Biochemist: The target is a NUDIX domain-containing protein from Halobacterium: MDDYALVLNVDAAVVRGDDYLVVKRSSEEEHAAGTLSFPGRKVDSDALGDAIRETARREDHDEVGVETGVVEYVTGSPFTANESTECLNVVVHCEYESGEPEVREPEEVADVFWLGYDELADHKDVPEQVREYADAVEASR

The starting nanobody, numbered sequentially, is: DVQLQASGGGSVQAGGSLRLSCVASQNISSFKSVGWYRQVPGSQRERVALIYLDRISYAGSVEGRFTISRDNAKNSIYLQMNNLKPEDSAVYYCRASSDTLYWGQGTQVTVSS

Here is the predicted structure of the unmutated complex.
């Protein structure tokens, strides 16, 4: 084992009271079109400081137009992408502070809206991984 | 594939206790998420208690009064409900999730004042 580096992705569960901010994936996506997920982005290799928290806050602003304050670690899920790329998906809980959610990256996101946990927990368009993440966030708060 | 059978509901006076049981037809030790939900007519189903791995979360309205647990050896999930209030009256459903989501059929809890 010559290398333990992982590609790091951050999924930001933005929470306002009992509601989670979800994105609906664009019909232009080859896979997973129309599914619901959290905003997410890979951590850049040149990120400085608190890379996980800063990536989450930047994604919240850049993809969906909201500002968040407290960012707390929830869980990490390793996976292999493209048959060989070792990845870690880190889920964080972001406390909503301000901003009206909007689609800022329409090539990837068709819609953005608030959805209560009880709806997420049993929603037909939520992939199993995202449902697990929603349960993890809910169980941490 | 997996069937969940909830039981233990019934009628009780306010201040009383009930213990709900949910028995799975298969081994549940690999289920990361198990929980109890409840529903009153005309409302959406709401989370009562949730275990995700080593973490437990309760709805604010039941915290301190209800206790969720699981017994993997018995393929069972439990909800101990103490100091019951009329507002706790509902159909209670157990839920288990892994790569698939499973719901039990529900068991009625009725709390009279």
């Amino acid at each position: 084992m010559d290398d333990y580096a992982l590609v790091l992705n951050v999924d930001a569960a933005v929470v306002r009271g009992d509601d989670y901010l979800v994105v609906k994936r664009s019909s232009e996506e080859e896979h997973a079109a129309g599914t619901l997920s959290f905003p997410g982005r890979k951590v850049d290799s040149d990120a400085l400081g608190d890379a996980i928290r800063e990536t989450a806050r930047r994604e919240d602003h850049d993809e969906v137009g909201v500002e968040t304050g407290v960012v707390e670690y929830v869980t990490g899920s390793p996976f292999t992408a493209n048959e060989s790329t070792e990845c870690l998906n880190v889920v964080v809980h972001c406390e909503y502070e301000s901003g009206e959610p909007e689609v800022r990256e329409p090539e990837e996101v068709a819609d953005v809206f608030w959805l209560g946990y009880d709806e997420l927990a049993d929603h037909k368009d939520v992939p199993e991984q995202v449902r697990e993440y929603a349960d993890a966030v809910e169980a941490s708060r | 594939d997996v069937q969940l059978q909830a039981s233990g509901g019934g009628s009780v006076q306010a201040g009383g206790s009930l213990r709900l049981s949910c028995v799975a037809s298969q081994n549940i030790s690999s289920f990361k998420s198990v929980g109890w939900y409840r529903q009153v007519p005309g409302s959406q189903r709401e989370r009562v208690a949730l275990i995700y791995l080593d973490r437990i979360s309760y709805a604010g309205s039941v915290e301190g009064r209800f206790t969720i647990s699981r017994d993997n050896a018995k393929n069972s999930i439990y909800l101990q409900m103490n100091n019951l209030k009329p507002e706790d009256s509902a159909v209670y459903y157990c839920r288990a999730s892994s790569d698939t989501l499973y719901w039990g059929q529900g068991t009625q809890v009725t709390v009279s004042s």

Structural biologist: These structures and binding effects are model predictions, so experiments might disagree.

Biochemist: Nanobody S33, in CDR1, hydrogen-bonds to target D135, while S97, in CDR3, grazes target R131 and D135. Does S33H/S97E leave binding unchanged?

Structural biologist: No, predicted binding drops sharply, with no reliable pose. Histidine may crowd D135, and glutamate may repel it. The starting design remains our template, the best so far.

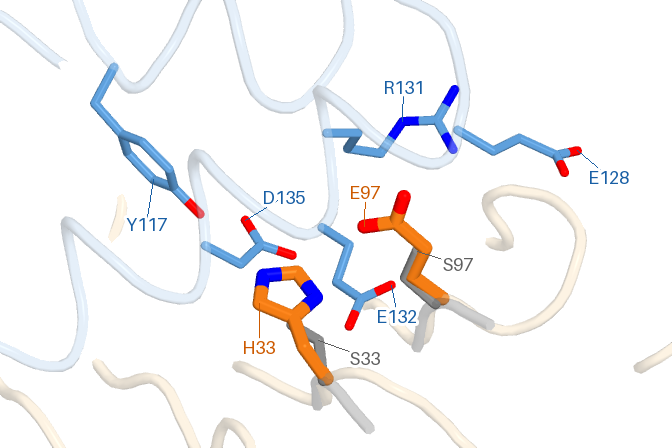
S33H/S97E overlaid on the template near target R131 and D135, with old side chains gray, new ones orange and target residues blue. Dashes in these pictures mark polar contacts in a single prediction; some don't hold up in repeat predictions, and the text doesn't count them.

Biochemist: Next is Y52R/S57N/R95K/D99R. Nanobody Y52 and S57 hydrogen-bond to target E132 and the E138 backbone, respectively; R95 salt-bridges target D135, and D99 brushes target E128. Does this variant hold on as well?

Structural biologist: No, it is predicted to hold far less well and cannot be placed confidently. Extra positive charge apparently cannot replace the original fit on this acidic surface.

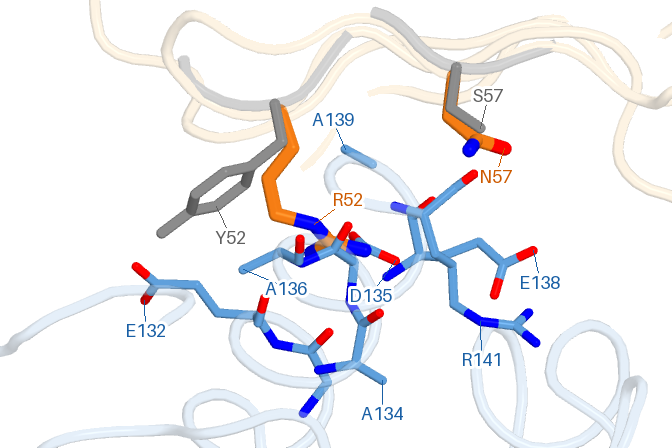
Y52R/S57N overlaid near target E132 and E138.

Biochemist: In CDR3, S97 makes only light contact, while L101 rests against target D122 and R131. Would I regret ordering S97T/L101I?

Structural biologist: Probably; modelled binding gets much worse, and the pose is uncertain. Both replacements branch near the backbone, which might strain the loop.

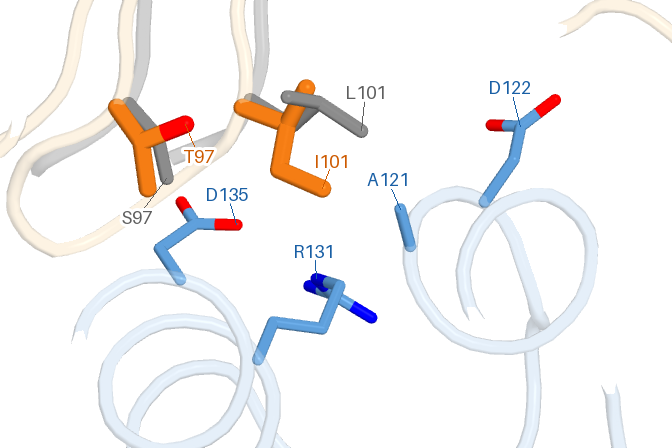
S97T/L101I near target D122 and R131.

Biochemist: S33Y/T100S replaces the serine bonded to target D135 and a CDR3 threonine without steady contacts. Is binding unchanged?

Structural biologist: No, computed binding falls steeply, without a dependable pose. Tyrosine may be too bulky, though its effect isn't isolated.

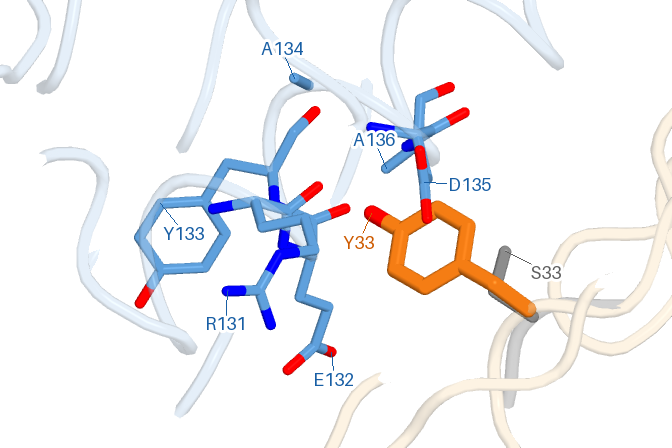
S33Y overlaid near target D135.

Biochemist: Nanobody D99 skims target E128, and L101 leans on target D122 and R131. Does D99L/L101F hold on as well as the template?

Structural biologist: No, its predicted hold is far weaker. Without a trustworthy pose, contacts cannot explain why.

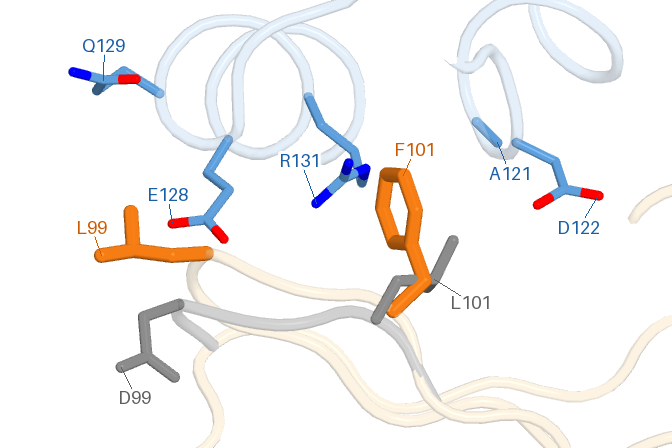
D99L/L101F overlaid near target D122, E128 and R131.

Biochemist: S33G/Y52T/S57T/D99N changes the hydrogen-bond partners of target D135, E132 and E138, plus the aspartate near target E128. Would I regret it?

Structural biologist: Probably; expected binding is much worse, with no convincing placement. Shrinking nanobody positions 33 and 52 may sacrifice both packing and hydrogen bonds.

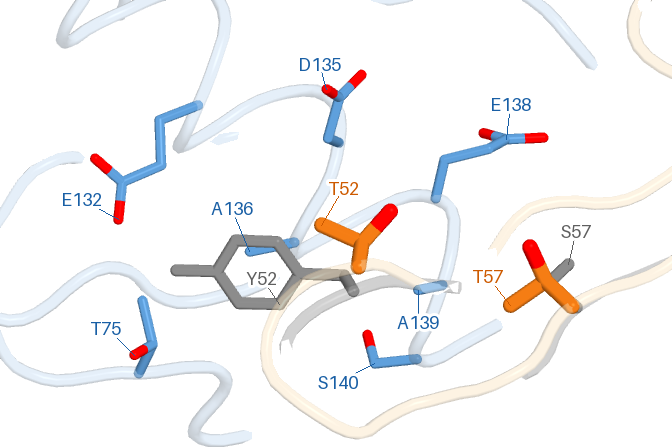
Y52T/S57T overlaid near target E132 and E138.

Biochemist: In CDR2, R55 and S57 hydrogen-bond to the target backbone at V74 and E138, and I56 grazes target A139. CDR3's D99 borders target E128. Does R55K/I56K/S57G/D99E leave binding unchanged?

Structural biologist: No, predicted binding goes up, and this becomes the template. All four new residues touch the target only lightly, both hydrogen bonds disappear, and nanobody L50 stops packing against target E138. The contacts don't explain the gain.

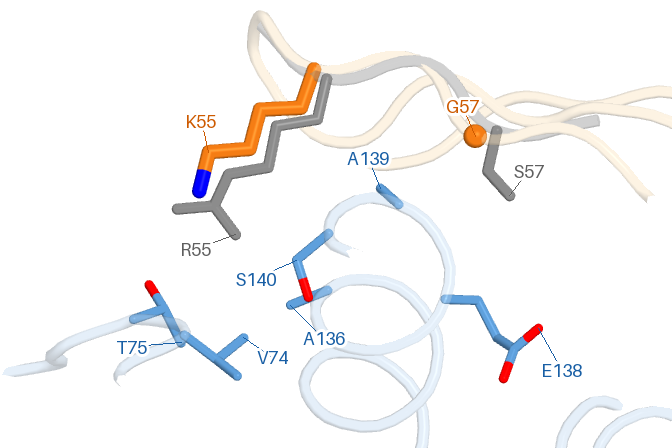
R55K/S57G near target V74, E138 and A139.

Biochemist: Nanobody L50 and Y52 pack around target D135, K56 brushes target A139, and S98's backbone hydrogen-bonds to target R131. Does L50V/Y52E/K56R/S98R hold on as well?

Structural biologist: No, its modelled hold is much weaker, and its position unclear. Y52E plausibly hurts by putting negative charge beside target E132 and D135.

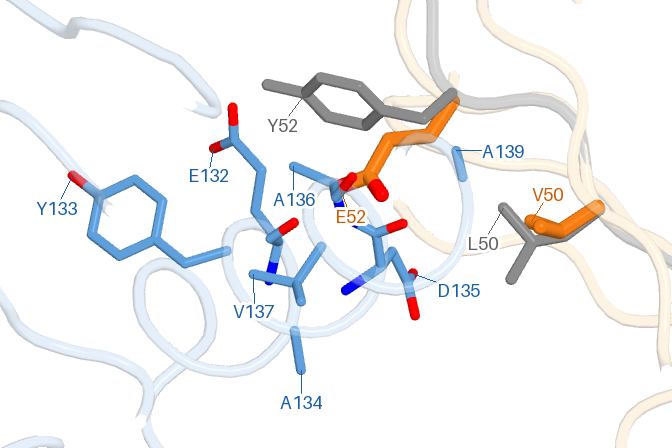
L50V/Y52E overlaid near target E132 and D135.

Biochemist: Nanobody G57 skims target E138 and A139, and S98 has that backbone bond. Would I regret ordering G57T/S98A?

Structural biologist: Probably; predicted binding gets far worse. Threonine settles against E138 and A139, but the bond to target R131 disappears, as does nanobody R95's bond to the target A121 backbone. Nanobody K32 and L50 also lose packing, so the losses may outweigh the gain.

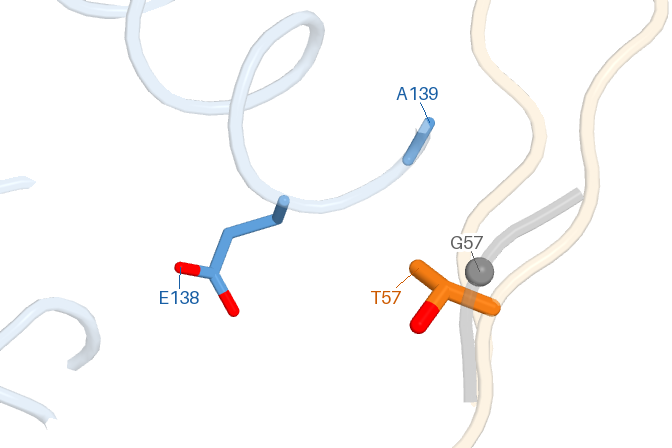
G57T beside target E138 and A139.

Biochemist: Nanobody K55 grazes target V74, E99 and T100 brush target R131, and L101 meets target D122. Does K55R/E99R/T100M/L101F leave binding unchanged?

Structural biologist: No, computed binding drops sharply. The arginines add hydrogen bonds to target V74 and R131, and phenylalanine contacts D122 and R131. However, nanobody R47 and Y52 lose bonds to target D118 and E132, perhaps a costlier change.

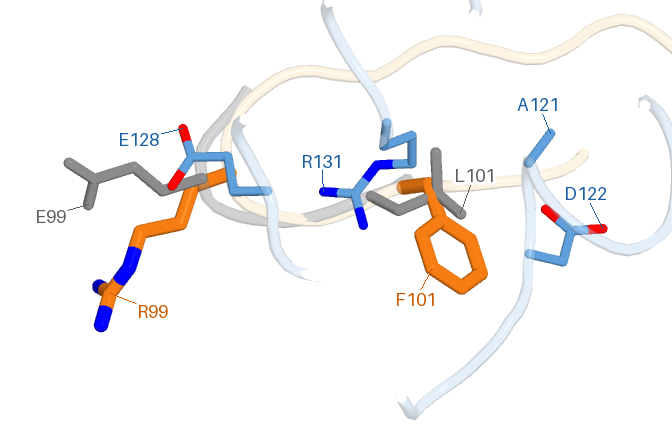
E99R/L101F near target D122, E128 and R131.

Biochemist: Nanobody S97 now hydrogen-bonds to target R131, whereas K56, G57 and T100 make glancing contacts. Does K56W/G57N/S97E/T100S hold on as well?

Structural biologist: No, it is expected to hold far less well, with no clear pose. As in the first step, glutamate may fit poorly near target D135, though neither step isolates it.

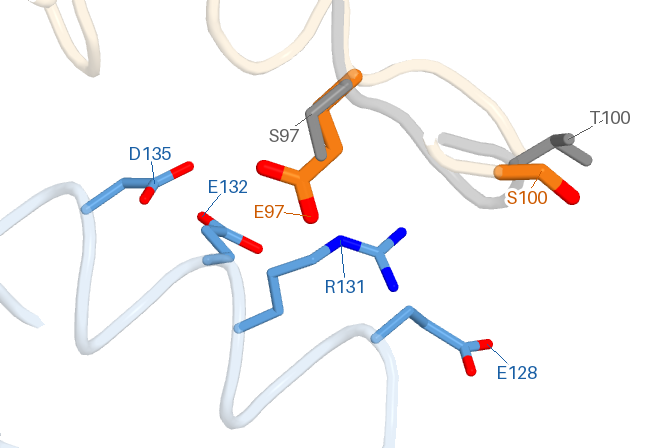
S97E/T100S overlaid near target R131 and D135.

Biochemist: L50G/Y52K/R95L/T100V changes three residues contacting target D135 and a threonine skimming target R131. Would I regret it?

Structural biologist: Probably; modelled binding is much worse, and no reliable complex emerges. Removing the salt bridge and neighbouring packing likely undermines the interface's centre.

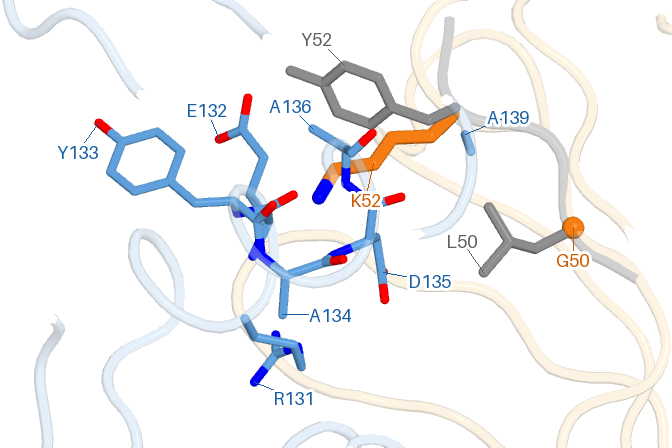
L50G/Y52K overlaid near target E132 and D135.

Biochemist: Nanobody K55 lightly touches target V74 and A139, and S98's backbone bonds to target R131. Does K55M/S98Y leave binding unchanged?

Structural biologist: No, predicted binding falls steeply, leaving the pose uncertain. Tyrosine might distort CDR3, or losing lysine might weaken attraction to this acidic target.

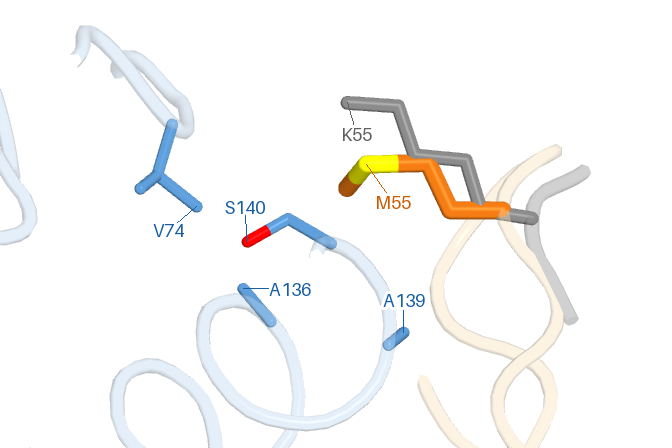
K55M near target V74 and A139.

Biochemist: Nanobody G57 hardly reaches target E138 and A139, and L101 rests on target D122. Does G57S/L101F hold on as well?

Structural biologist: Yes, and it is predicted to hold even better, becoming the template. Serine packs against E138, and phenylalanine lies across target E128, R131 and E132. Nanobody Q44 and T100 gain hydrogen bonds to target D118 and E128, and R45 salt-bridges target D122, although Y52 loses its bond to target E132. The ring may suit the carbon stems of those charged side chains, but L101F also appears in two much weaker variants, so context seems to matter.

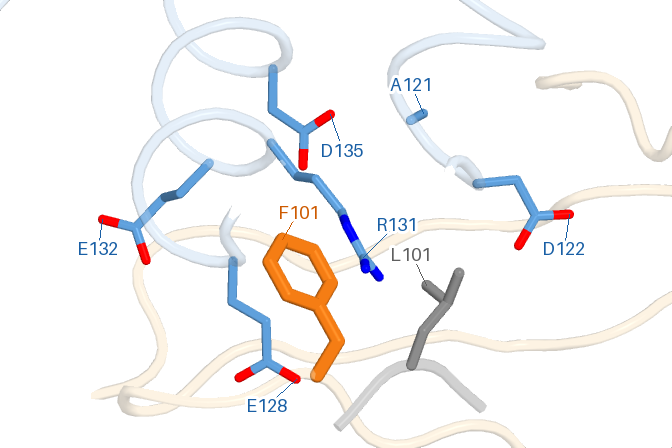
L101F near target E128, R131 and E132.

Biochemist: Nanobody L50 sits against target D135, and S57 against target E138. Would I regret ordering L50F/S57R?

Structural biologist: Probably; computed binding gets far worse, without a credible pose. The larger side chains may crowd the target's helix.

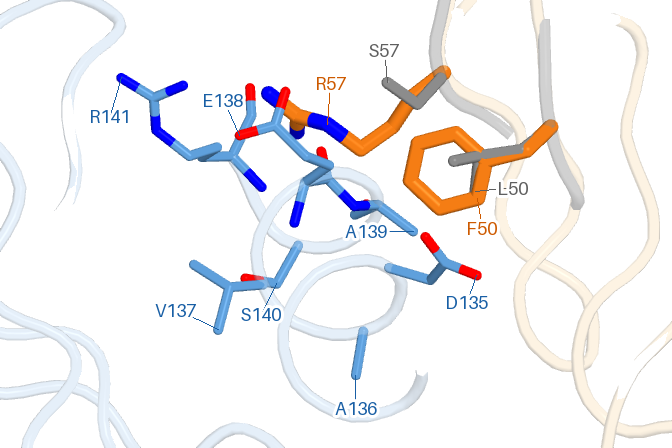
L50F/S57R overlaid near target D135 and E138.

Biochemist: Which design comes out best?

Structural biologist: The template carrying R55K/I56K/D99E/L101F, with serine restored at 57. Its predicted binding is far better than the start's, with moderate confidence in the interface.

Its sequence is: DVQLQASGGGSVQAGGSLRLSCVASQNISSFKSVGWYRQVPGSQRERVALIYLDKKSYAGSVEGRFTISRDNAKNSIYLQMNNLKPEDSAVYYCRASSETFYWGQGTQVTVSS

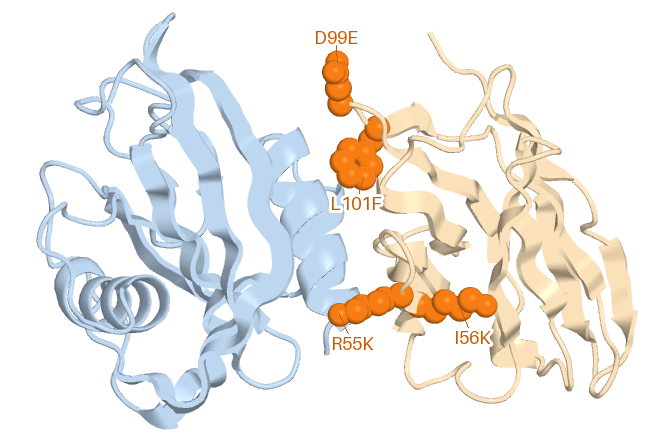
The final complex, with the target pale blue, the nanobody pale orange and mutated side chains as orange spheres.

Biochemist: What does this target want from a binder?

Structural biologist: The predictions favor a close fit to its acidic helical surface. Target D135 takes a hydrogen bond from the nanobody's small S33, a salt bridge from R95, and packing from aliphatic L50 and aromatic Y52. The nanobody's positive K32, R45 and R47 pair with target E132, D122 and E138, respectively, while framework Y37 and Q44 hydrogen-bond to target Y117 and D118. Aromatic F101 is favored together with small S57.

They argue against bulk at nanobody 33, 50 or 57, acids at 52 or 97, and replacing Y52, R95 or S98. Each warning comes from combined mutations, so blame on any one remains an inference.